Target, a Fido domain-containing protein, possibly one domain of a longer chain: MPFIFLTRPLIEQLHKMQIKRFGGSYGLRDEGSLESALARPINKARYGSDDIIELAAAYLFGLVKNHAFIDGNKRIAIVATAVFLMDNGHRIQTTDANLYSFVVAVAAGEIDEEGATHFLRDVCVPCSD
Starting binder, a nanobody (a single antibody domain): QVQLVESGGGLVQAGGSLRLSCAASESISSFLLMGWFRQAPGPEREFVATIIIDDSPTYYRNSVKGRFTISRDNAKNTVYLQMNNMKPEDTAVYYCAALRLPRSGERIISYYWGQGTQVTVSS

Predicted complex (target, then binder):
Amino acid sequence: MPFIFLTRPLIEQLHKMQIKRFGGSYGLRDEGSLESALARPINKARYGSDDIIELAAAYLFGLVKNHAFIDGNKRIAIVATAVFLMDNGHRIQTTDANLYSFVVAVAAGEIDEEGATHFLRDVCVPCSD
Amino acid sequence: QVQLVESGGGLVQAGGSLRLSCAASESISSFLLMGWFRQAPGPEREFVATIIIDDSPTYYRNSVKGRFTISRDNAKNTVYLQMNNMKPEDTAVYYCAALRLPRSGERIISYYWGQGTQVTVSS
């Protein structure tokens, strides 16, 4: 309800910046896959979730697993999740190695959405700290 | 190292206006986004506004939407928060924040914060 959600124009812009910086092909592989990934956290909140970490995990998991972009799906998932958390008063505090291993494990199907929630709860802290 | 320096805070009467500035020590074109957060006594630091540096999409906390405007000036490496029709509940320390795109040898996510500037709205 009081959460600030990501929009499709924002995500597409963030993705373009990632491709510009790190290479790869611009563009969406599947528009519906992006819409679905962006809708899931909103639906979770509509149906009663008040847990910012659960919503962040839904973004990360959906963007990784739905594979909506031609390239850079893991990177946009990290970036989008970080932006969502920051806009809602939280930040990711962990090592690069830990974060990379987590996202690779999600992409490989080794961590499900509940597991992603667990991970993010352990590594996210309020911005005020 | 990136430094963010806020300015423009002070005392304003309810209904008045202030403009905050956040000057970055390097080109803001290197950031993914910049934004403003605030902290009043008691509550945690809360989001106010963000701007995505490329193409400048903006996002606002609902309670400030229509009253506050975030903008940028790339030539001055500065982001602004124009605060109009101010209310006593806007009283807080305002912090500038930035999120950087990763670079080789850097963390995947780099957060930067200013020291804050006090804004006080009297009734």
């Amino acid at each position: 309800m009081p959460f600030i959600f990501l929009t499709r124009p924002l995500i597409e812009q963030l993705h373009k910046m990632q491709i510009k910086r790190f290479g790869g092909s611009y563009g969406l592989r599947d528009e519906g896959s992006l819409e679905s990934a962006l809708a899931r956290p909103i639906n979770k909140a509509r149906y009663g979730s008040d847990d910012i970490i659960e919503l962040a995990a839904a973004y990360l998991f959906g963007l990784v697993k739905n594979h909506a972009f031609i390239d850079g799906n893991k990177r946009i998932a990290i970036v989008a999740t970080a932006v969502f958390l920051m806009d809602n008063g939280h930040r990711i505090q962990t090592t690069d190695a830990n974060l990379y291993s987590f996202v690779v494990a999600v992409a490989a199907g080794e961590i499900d959405e509940e597991g992603a929630t667990h991970f993010l709860r352990d590594v996210c802290v309020p911005c005020s700290d | 190292q990136v430094q963010l320096v806020e300015s423009g805070g002070g005392l304003v009467q309810a209904g008045g206006s202030l403009r905050l500035s956040c000057a970055a020590s390097e080109s803001i074109s290197s950031f993914l986004l910049m934004g403003w957060f605030r902290q009043a006594p008691g509550p945690e630091r809360e989001f106010v506004a963000t701007i995505i540096i490329d193409d400048s999409p903006t996002y606002y906390r609902n309670s400030v939407k229509g009253r506050f405007t975030i903008s940028r000036d790339n030539a001055k490496n500065t982001v602004y928060l124009q605060m109009n029709n101010m209310k006593p509940e806007d009283t807080a320390v305002y912090y500038c924040a930035a999120l950087r795109l990763p670079r080789s040898g850097e963390r995947i996510i780099s957060y930067y914060w200013g020291q804050g500037t006090q804004v006080t709205v009297s009734s």

Residues are numbered sequentially along each chain, not by an antibody scheme. Binding is not measured here: the complexes are predicted structures, and every verdict comes from scoring their modelled interfaces.

The site on the target is mostly helical. One patch is nonpolar, built from Leu10, Leu14, Met17, Ile78, Val79, Ala82, Val83 and Met86. Charged and polar residues border it, among them Gln13, Lys20, Arg21, Asp87, Arg91 and Asp96. In the starting model, the binder's CDR1 places Leu32 and Leu33 on the nonpolar patch. CDR2 adds Ile52 against Leu10 and Leu14, Asp54 and Asp55 near Gln13, and Tyr59 against Leu10. CDR3 supplies Arg103 near Arg21 and Phe22, Ile108 and Ile109 around Ile78 and Leu99, and Tyr111 beside Met86 and Arg91. Framework residues Phe37, Phe47 and Trp113 complete the contact.

Step 1 makes three substitutions in the starting design, Leu32Phe + Ile52Phe + Pro102Gly. Together they are predicted to be harmless, with no real change by the score, and the template stays as it is. Phe32 keeps its predecessor's contacts with Leu14, Met17 and Val79, and Phe52 still meets Leu10 and Leu14. Gly102 only grazes Phe22. Arg107 gains a salt bridge with Asp96 while Asp54 loses its hydrogen bond to Gln13, so the gains and losses may roughly cancel.

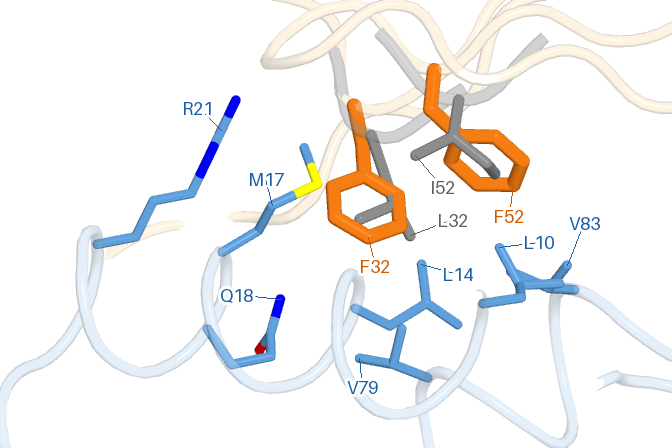
Leu32Phe + Ile52Phe on the binder, with the old side chains in gray, the new ones in orange and target residues Leu10, Leu14, Met17, Gln18, Arg21, Val79 and Val83 in blue. The close-ups each come from a single predicted structure, whose polar contacts are dashed; the text goes by what most predictions agree on, which may be fewer bonds.

Step 2 tests a single CDR2 substitution, Ile52Leu. It is superior by the score and becomes the new template. Leu52 holds on to Leu10 and Leu14 and also reaches Gln13, although Asp54 gives up its hydrogen bond to that same glutamine. The two side chains are equally greasy and equal in size, so the difference probably lies in how the leucine's shape fits.

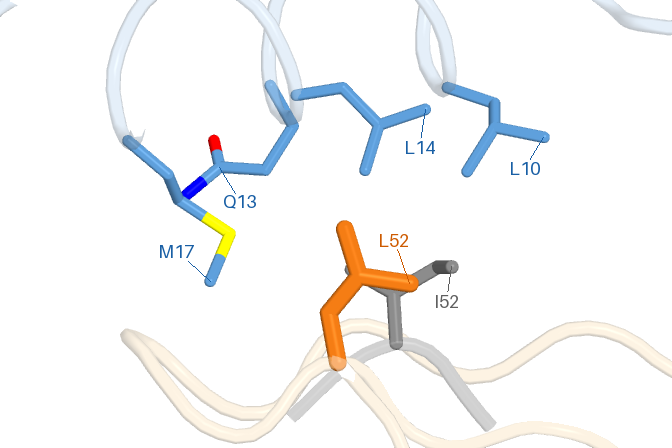
Ile52Leu on the binder, with target residues Leu10, Gln13, Leu14 and Met17.

Step 3 combines Leu32Ala + Thr50Asn + Arg103Gly. Predicted binding is essentially unchanged, and the template is kept. Ala32 loses the contact with Leu14 and has only a slight one with Met17. Asn50, in CDR2, forms a hydrogen bond with Asp87, which Thr50 merely brushed. Gly103 takes a positive charge away from the neighborhood of the target's Arg21, but also gives up the contact there. These effects cannot be separated.

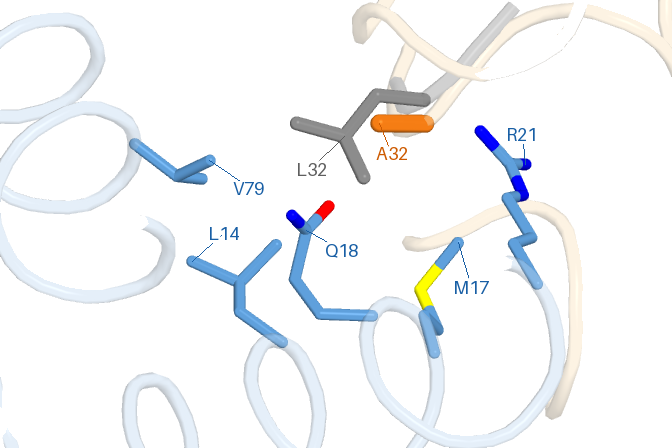
Leu32Ala on the binder, with target residues Leu14, Met17, Gln18, Arg21 and Val79.

Step 4 trims one CDR3 side chain, Ile108Ala. The substitution is predicted to be harmless, and the template does not change. Ile108 touches Asp96 and Leu99, and its backbone hydrogen-bonds to Asp96; Ala108 retains only the contact with Asp96. The binder's Leu99 meanwhile comes to rest on Met86, which may make up for some of the loss.

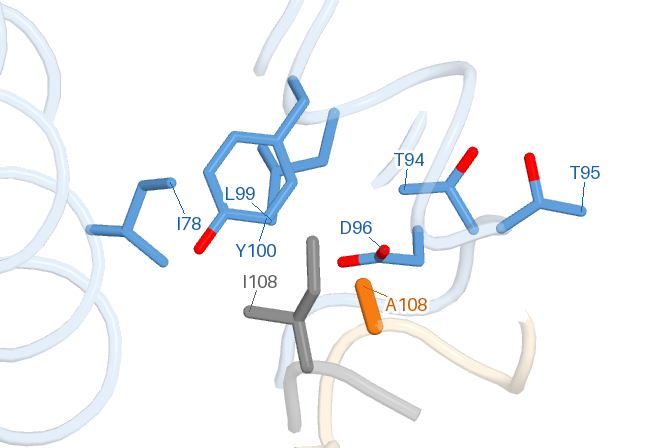
Ile108Ala on the binder, with target residues Ile78, Thr94, Thr95, Asp96, Leu99 and Tyr100.

Step 5 returns to CDR2 with Leu52Met. It is inferior by the score, and Leu52 remains in the template. Met52 still covers Leu10 and Leu14 but no longer reaches Gln13. Methionine is also nonpolar, so greasiness alone does not seem to satisfy this position; its longer, more flexible chain may fit less well.

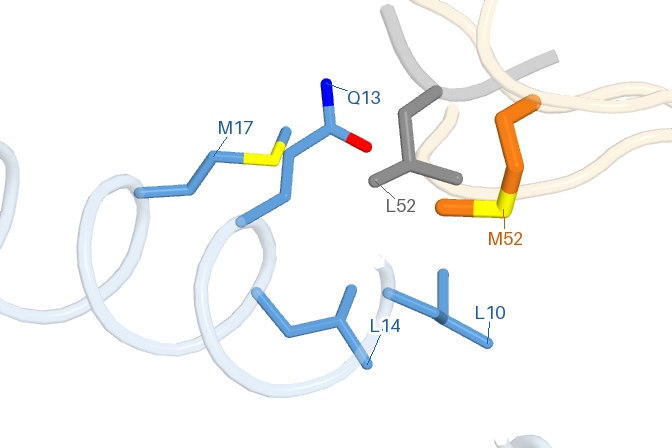
Leu52Met on the binder, with target residues Leu10, Gln13, Leu14 and Met17.

Step 6 places an acid in CDR3, Ile109Glu. It is predicted to be harmful, by a large margin, and is not carried forward. Ile109 lies against the target's Ile78 and Ala82, whereas Glu109 leaves both and just grazes Arg91. The likely reason is that a charged side chain is poorly suited to nonpolar surroundings. Ile108 also loses its backbone hydrogen bond to Asp96, and new contacts from Leu99 and Tyr111 do not compensate.

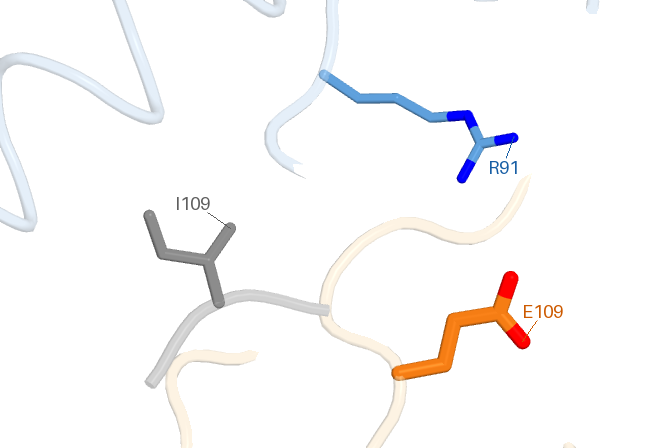
Ile109Glu on the binder, the old binder laid onto the new pose, with target residue Arg91.

Step 7 joins Leu33Thr + Tyr59Phe + Glu106Pro. The set is predicted to bind more weakly, and the template stands. In CDR1, Thr33 loses the contact that Leu33 makes with Val83, a plausible cost of swapping a greasy side chain for a smaller, polar one. Phe59 keeps Leu10 and adds Pro9, while residue 106 grazes Asp96 both before and after. The share of each substitution remains unknown.

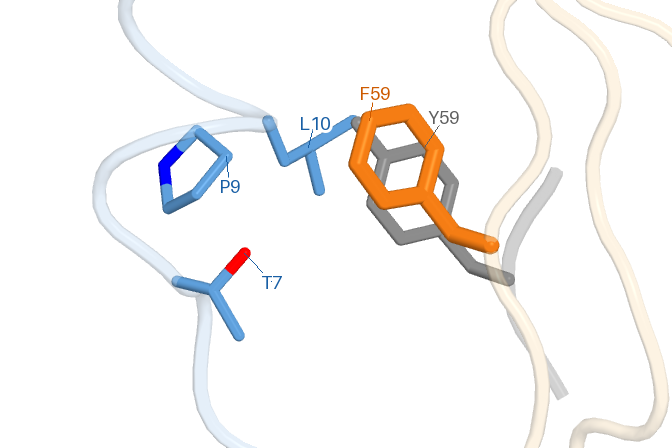
Tyr59Phe on the binder, with target residues Thr7, Pro9 and Leu10.

Step 8 introduces three phenylalanines, Pro57Phe + Tyr59Phe + Ile109Phe. This combination is predicted to impair binding, and it is dropped. On paper the contacts grow: Phe57 adds Pro9 to Gln13, Phe59 adds Asp87 to Leu10, and Phe109 adds Val79 to Ile78 and Ala82. Asp54, however, loses a salt bridge with Lys20. That loss may contribute, but the contacts do not settle which substitution is at fault.

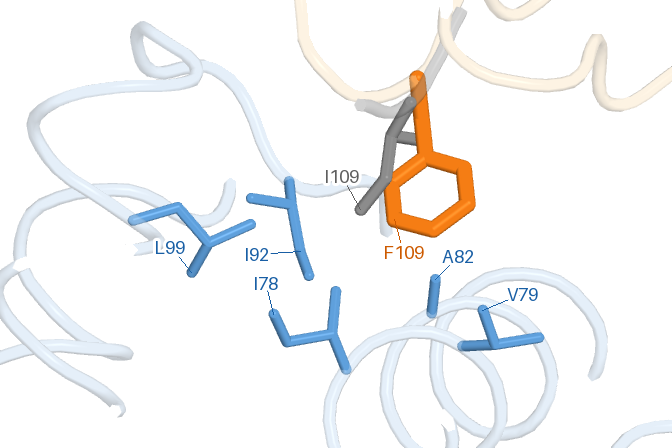
Ile109Phe on the binder, with target residues Ile78, Val79, Ala82, Ile92 and Leu99.

Step 9 changes one residue in CDR3, Arg103Phe. It is predicted to bind more tightly, and the template now carries Phe103 alongside Leu52. Arg103 sits close to the target's Arg21, like charge facing like charge; Phe103 settles on Phe22 instead. Removing that repulsion is the probable benefit. Arg21 now receives backbone hydrogen bonds from Ser30 and Phe31 and a salt bridge from Asp54.

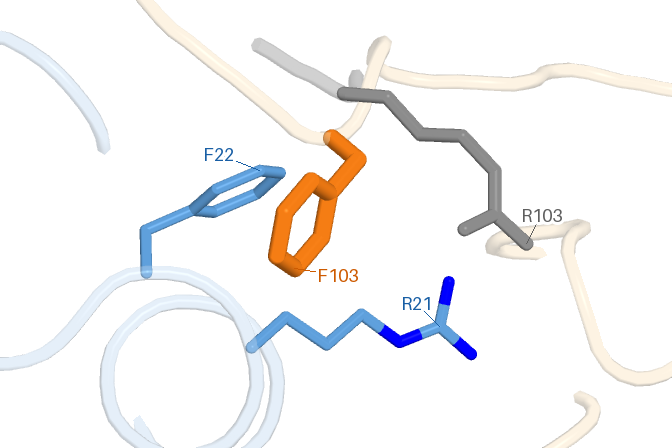
Arg103Phe on the binder, with target residues Arg21 and Phe22.

Step 10 shortens an acid in CDR3, Glu106Asp. By the score it is level with the template, which is retained. Glu106 has no lasting contact with the target, and Asp106 does no more than graze Asp96. With the charge preserved and so little contact at stake, a neutral result is unsurprising.

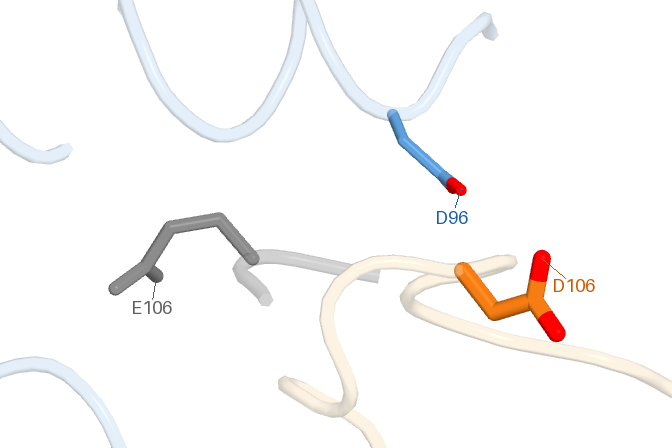
Glu106Asp on the binder, the old binder laid onto the new pose, with target residue Asp96.

Step 11 combines Leu32Gln + Asp55Asn + Phe103Tyr. The result is far inferior by the score, and none of the three is kept. Gln32 retains Met17 but loses Leu14, Asn55 grazes Gln13 much as Asp55 does, and Tyr103 still rests on Phe22. Elsewhere, Arg21 loses both the backbone hydrogen bond from Phe31 and the salt bridge from Asp54. A polar side chain at 32, among nonpolar neighbors, may be part of the cause, but the trio hides individual effects.

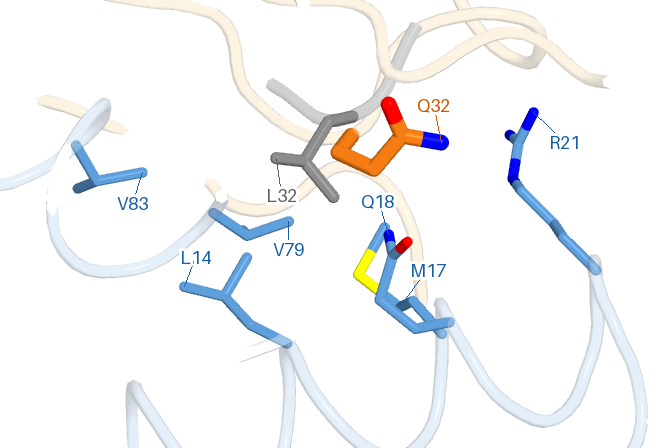
Leu32Gln on the binder, with target residues Leu14, Met17, Gln18, Arg21, Val79 and Val83.

Step 12 replaces an aromatic residue near the end of CDR3, Tyr111Lys. Predicted binding suffers a large loss, and Tyr111 stays. The tyrosine lies against Met86 and Arg91, and its side chain hydrogen-bonds to the backbone of Ile92. With Lys111 the model no longer places the binder reliably, so new contacts cannot be read. Losing the aromatic ring and putting a positive charge near Arg91 would both be expected to hurt.

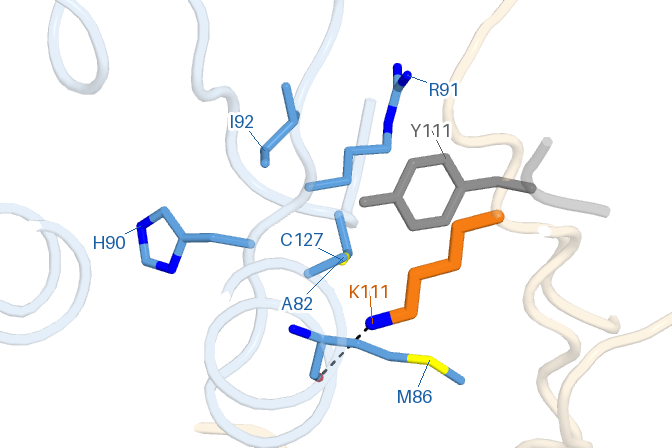
Tyr111Lys on the binder, with target residues Ala82, Met86, His90, Arg91, Ile92 and Cys127.

Step 13 alters CDR2 alone, Tyr59Leu. It is predicted to be harmful, again by a wide margin, so Tyr59 is retained. In the current template Tyr59 touches Leu10 and Asp87 and also hydrogen-bonds to Asp87. Leu59 finds only Ile4. Leucine cannot replace the tyrosine's hydroxyl, which probably explains part of the loss; the hydrogen bond and salt bridge that Phe31 and Asp54 make to Arg21 vanish as well.

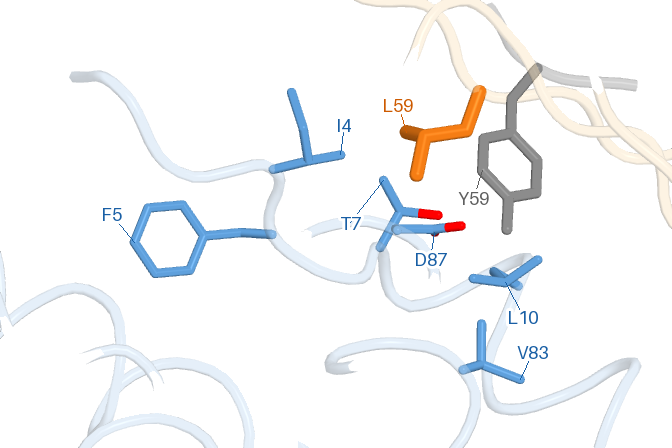
Tyr59Leu on the binder, with target residues Ile4, Phe5, Thr7, Leu10, Val83 and Asp87.

Step 14 changes three nonpolar residues for other nonpolar ones, Leu52Phe + Phe103Val + Ile109Val. The set is predicted to bind much more weakly, and the template is unchanged. Phe52 loses Met17, Val103 hardly reaches Phe22, and Val109 exchanges Ile78, Ile92 and Leu99 for Ala82. The Arg21 contacts from Ser30, Phe31 and Asp54 also go. The smaller valines probably fill less of the surface, though no single substitution can be blamed.

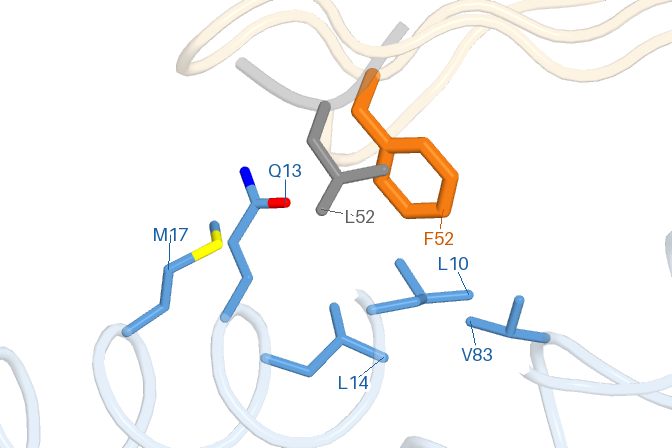
Leu52Phe on the binder, with target residues Leu10, Gln13, Leu14, Met17 and Val83.

Step 15 alters three CDR3 positions, Glu106Asp + Arg107Glu + Ile109Leu. The combination is superior by the score and becomes the template. Asp106 grazes Asp96, Glu107 makes a backbone hydrogen bond to Asp96, and Leu109 keeps Ile92 while releasing Ile78 and Leu99. Phe103 spreads onto Gln18, Ile78 and Val79, and this added contact may underlie the gain. Glu106Asp is neutral when tried alone on the same template, so the improvement more likely involves Arg107Glu, Ile109Leu or the combination.

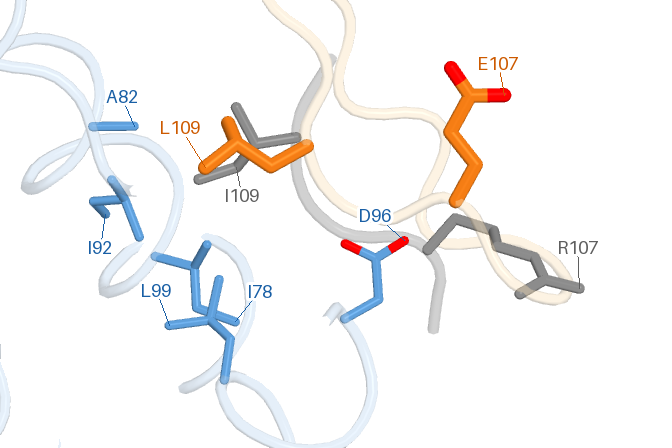
Ile109Leu + Arg107Glu on the binder, with target residues Ile78, Ala82, Ile92, Asp96 and Leu99.

Step 16 tries a polar residue in CDR2, Leu52Gln. It is far inferior by the score, and Leu52 is kept. Leu52 touches Leu10, Gln13, Leu14 and Met17; Gln52 holds only Leu10. The whole binder shifts, and Arg21 loses its partners Ser29, Phe31 and Asp54, while Leu32 and Leu33 pick up new nonpolar contacts. An amide among mostly greasy neighbors is the likely problem.

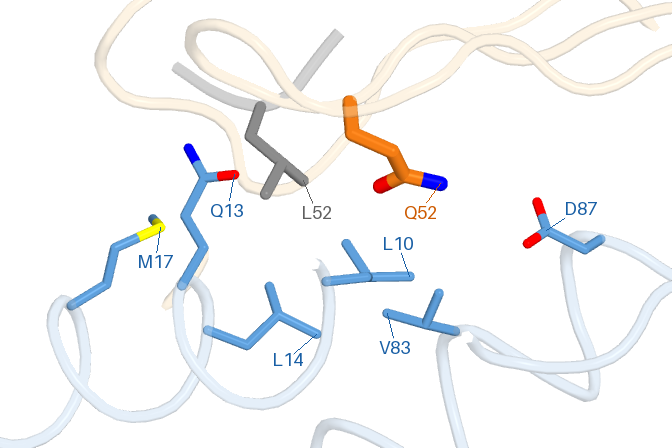
Leu52Gln on the binder, with target residues Leu10, Gln13, Leu14, Met17, Val83 and Asp87.

Step 17 joins Ser29Asp + Pro102Asp + Tyr111Trp. Together they are predicted to impair binding severely, and the template stands. Asp29 only grazes Arg21, without the backbone hydrogen bond made by Ser29, and that from Ser30 is lost too. Asp102 touches Phe22 as lightly as Pro102 does. Trp111 stays on Met86 but loses Arg91 and the hydrogen bond to the backbone of Ile92. The bulkier ring may fit poorly, yet the three effects remain entangled.

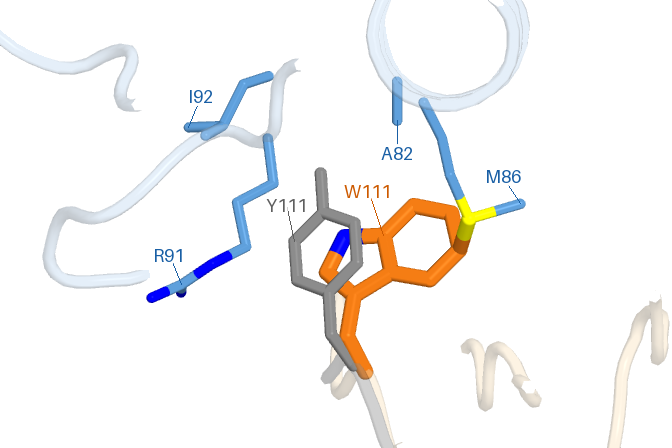
Tyr111Trp on the binder, with target residues Ala82, Met86, Arg91 and Ile92.

The template from step 15 is therefore the final design. It carries Ile52Leu + Arg103Phe + Glu106Asp + Arg107Glu + Ile109Leu and is predicted to bind far more tightly than the starting nanobody.

Final design: QVQLVESGGGLVQAGGSLRLSCAASESISSFLLMGWFRQAPGPEREFVATILIDDSPTYYRNSVKGRFTISRDNAKNTVYLQMNNMKPEDTAVYYCAALRLPFSGDEILSYYWGQGTQVTVSS

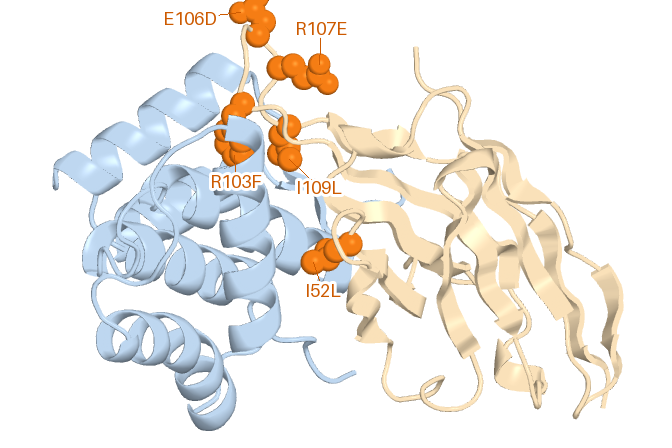
The whole final complex, with the target in pale blue, the binder in pale orange and the side chains that differ from the start as orange spheres.

For this target, the predictions favor a nonpolar core with a few well-placed polar contacts around it. Position 52 is the clearest case: leucine, over Leu10, Gln13, Leu14 and Met17, scores above isoleucine and methionine and far above glutamine. Position 103 favors phenylalanine over arginine, away from the positive charge of Arg21 and onto Phe22 and its nonpolar neighbors; tyrosine and valine appear there only in losing combinations. Position 109 calls for a nonpolar side chain. Glutamate is strongly disfavored, and leucine belongs to a winning set, while phenylalanine and valine occur only in sets that lose.

Tyrosine is worth keeping at 59, where it meets Leu10 and Asp87, and at 111, where it joins Met86, Arg91 and the backbone of Ile92. Leucine at 59 and lysine at 111 are each costly alone, and the other replacements fail in company. Arg21 is best met by the CDR1 backbone and the acid of Asp54, contacts that disappear in several of the weakest variants.

Some positions are more forgiving. Ile108 tolerates alanine, and 106 accepts either acid. Position 32 accepts phenylalanine or alanine within neutral sets, but glutamine there accompanies a large loss. What the predictions advise against is charge or polarity within the nonpolar core, a positive charge beside Arg21, and the loss of either tyrosine.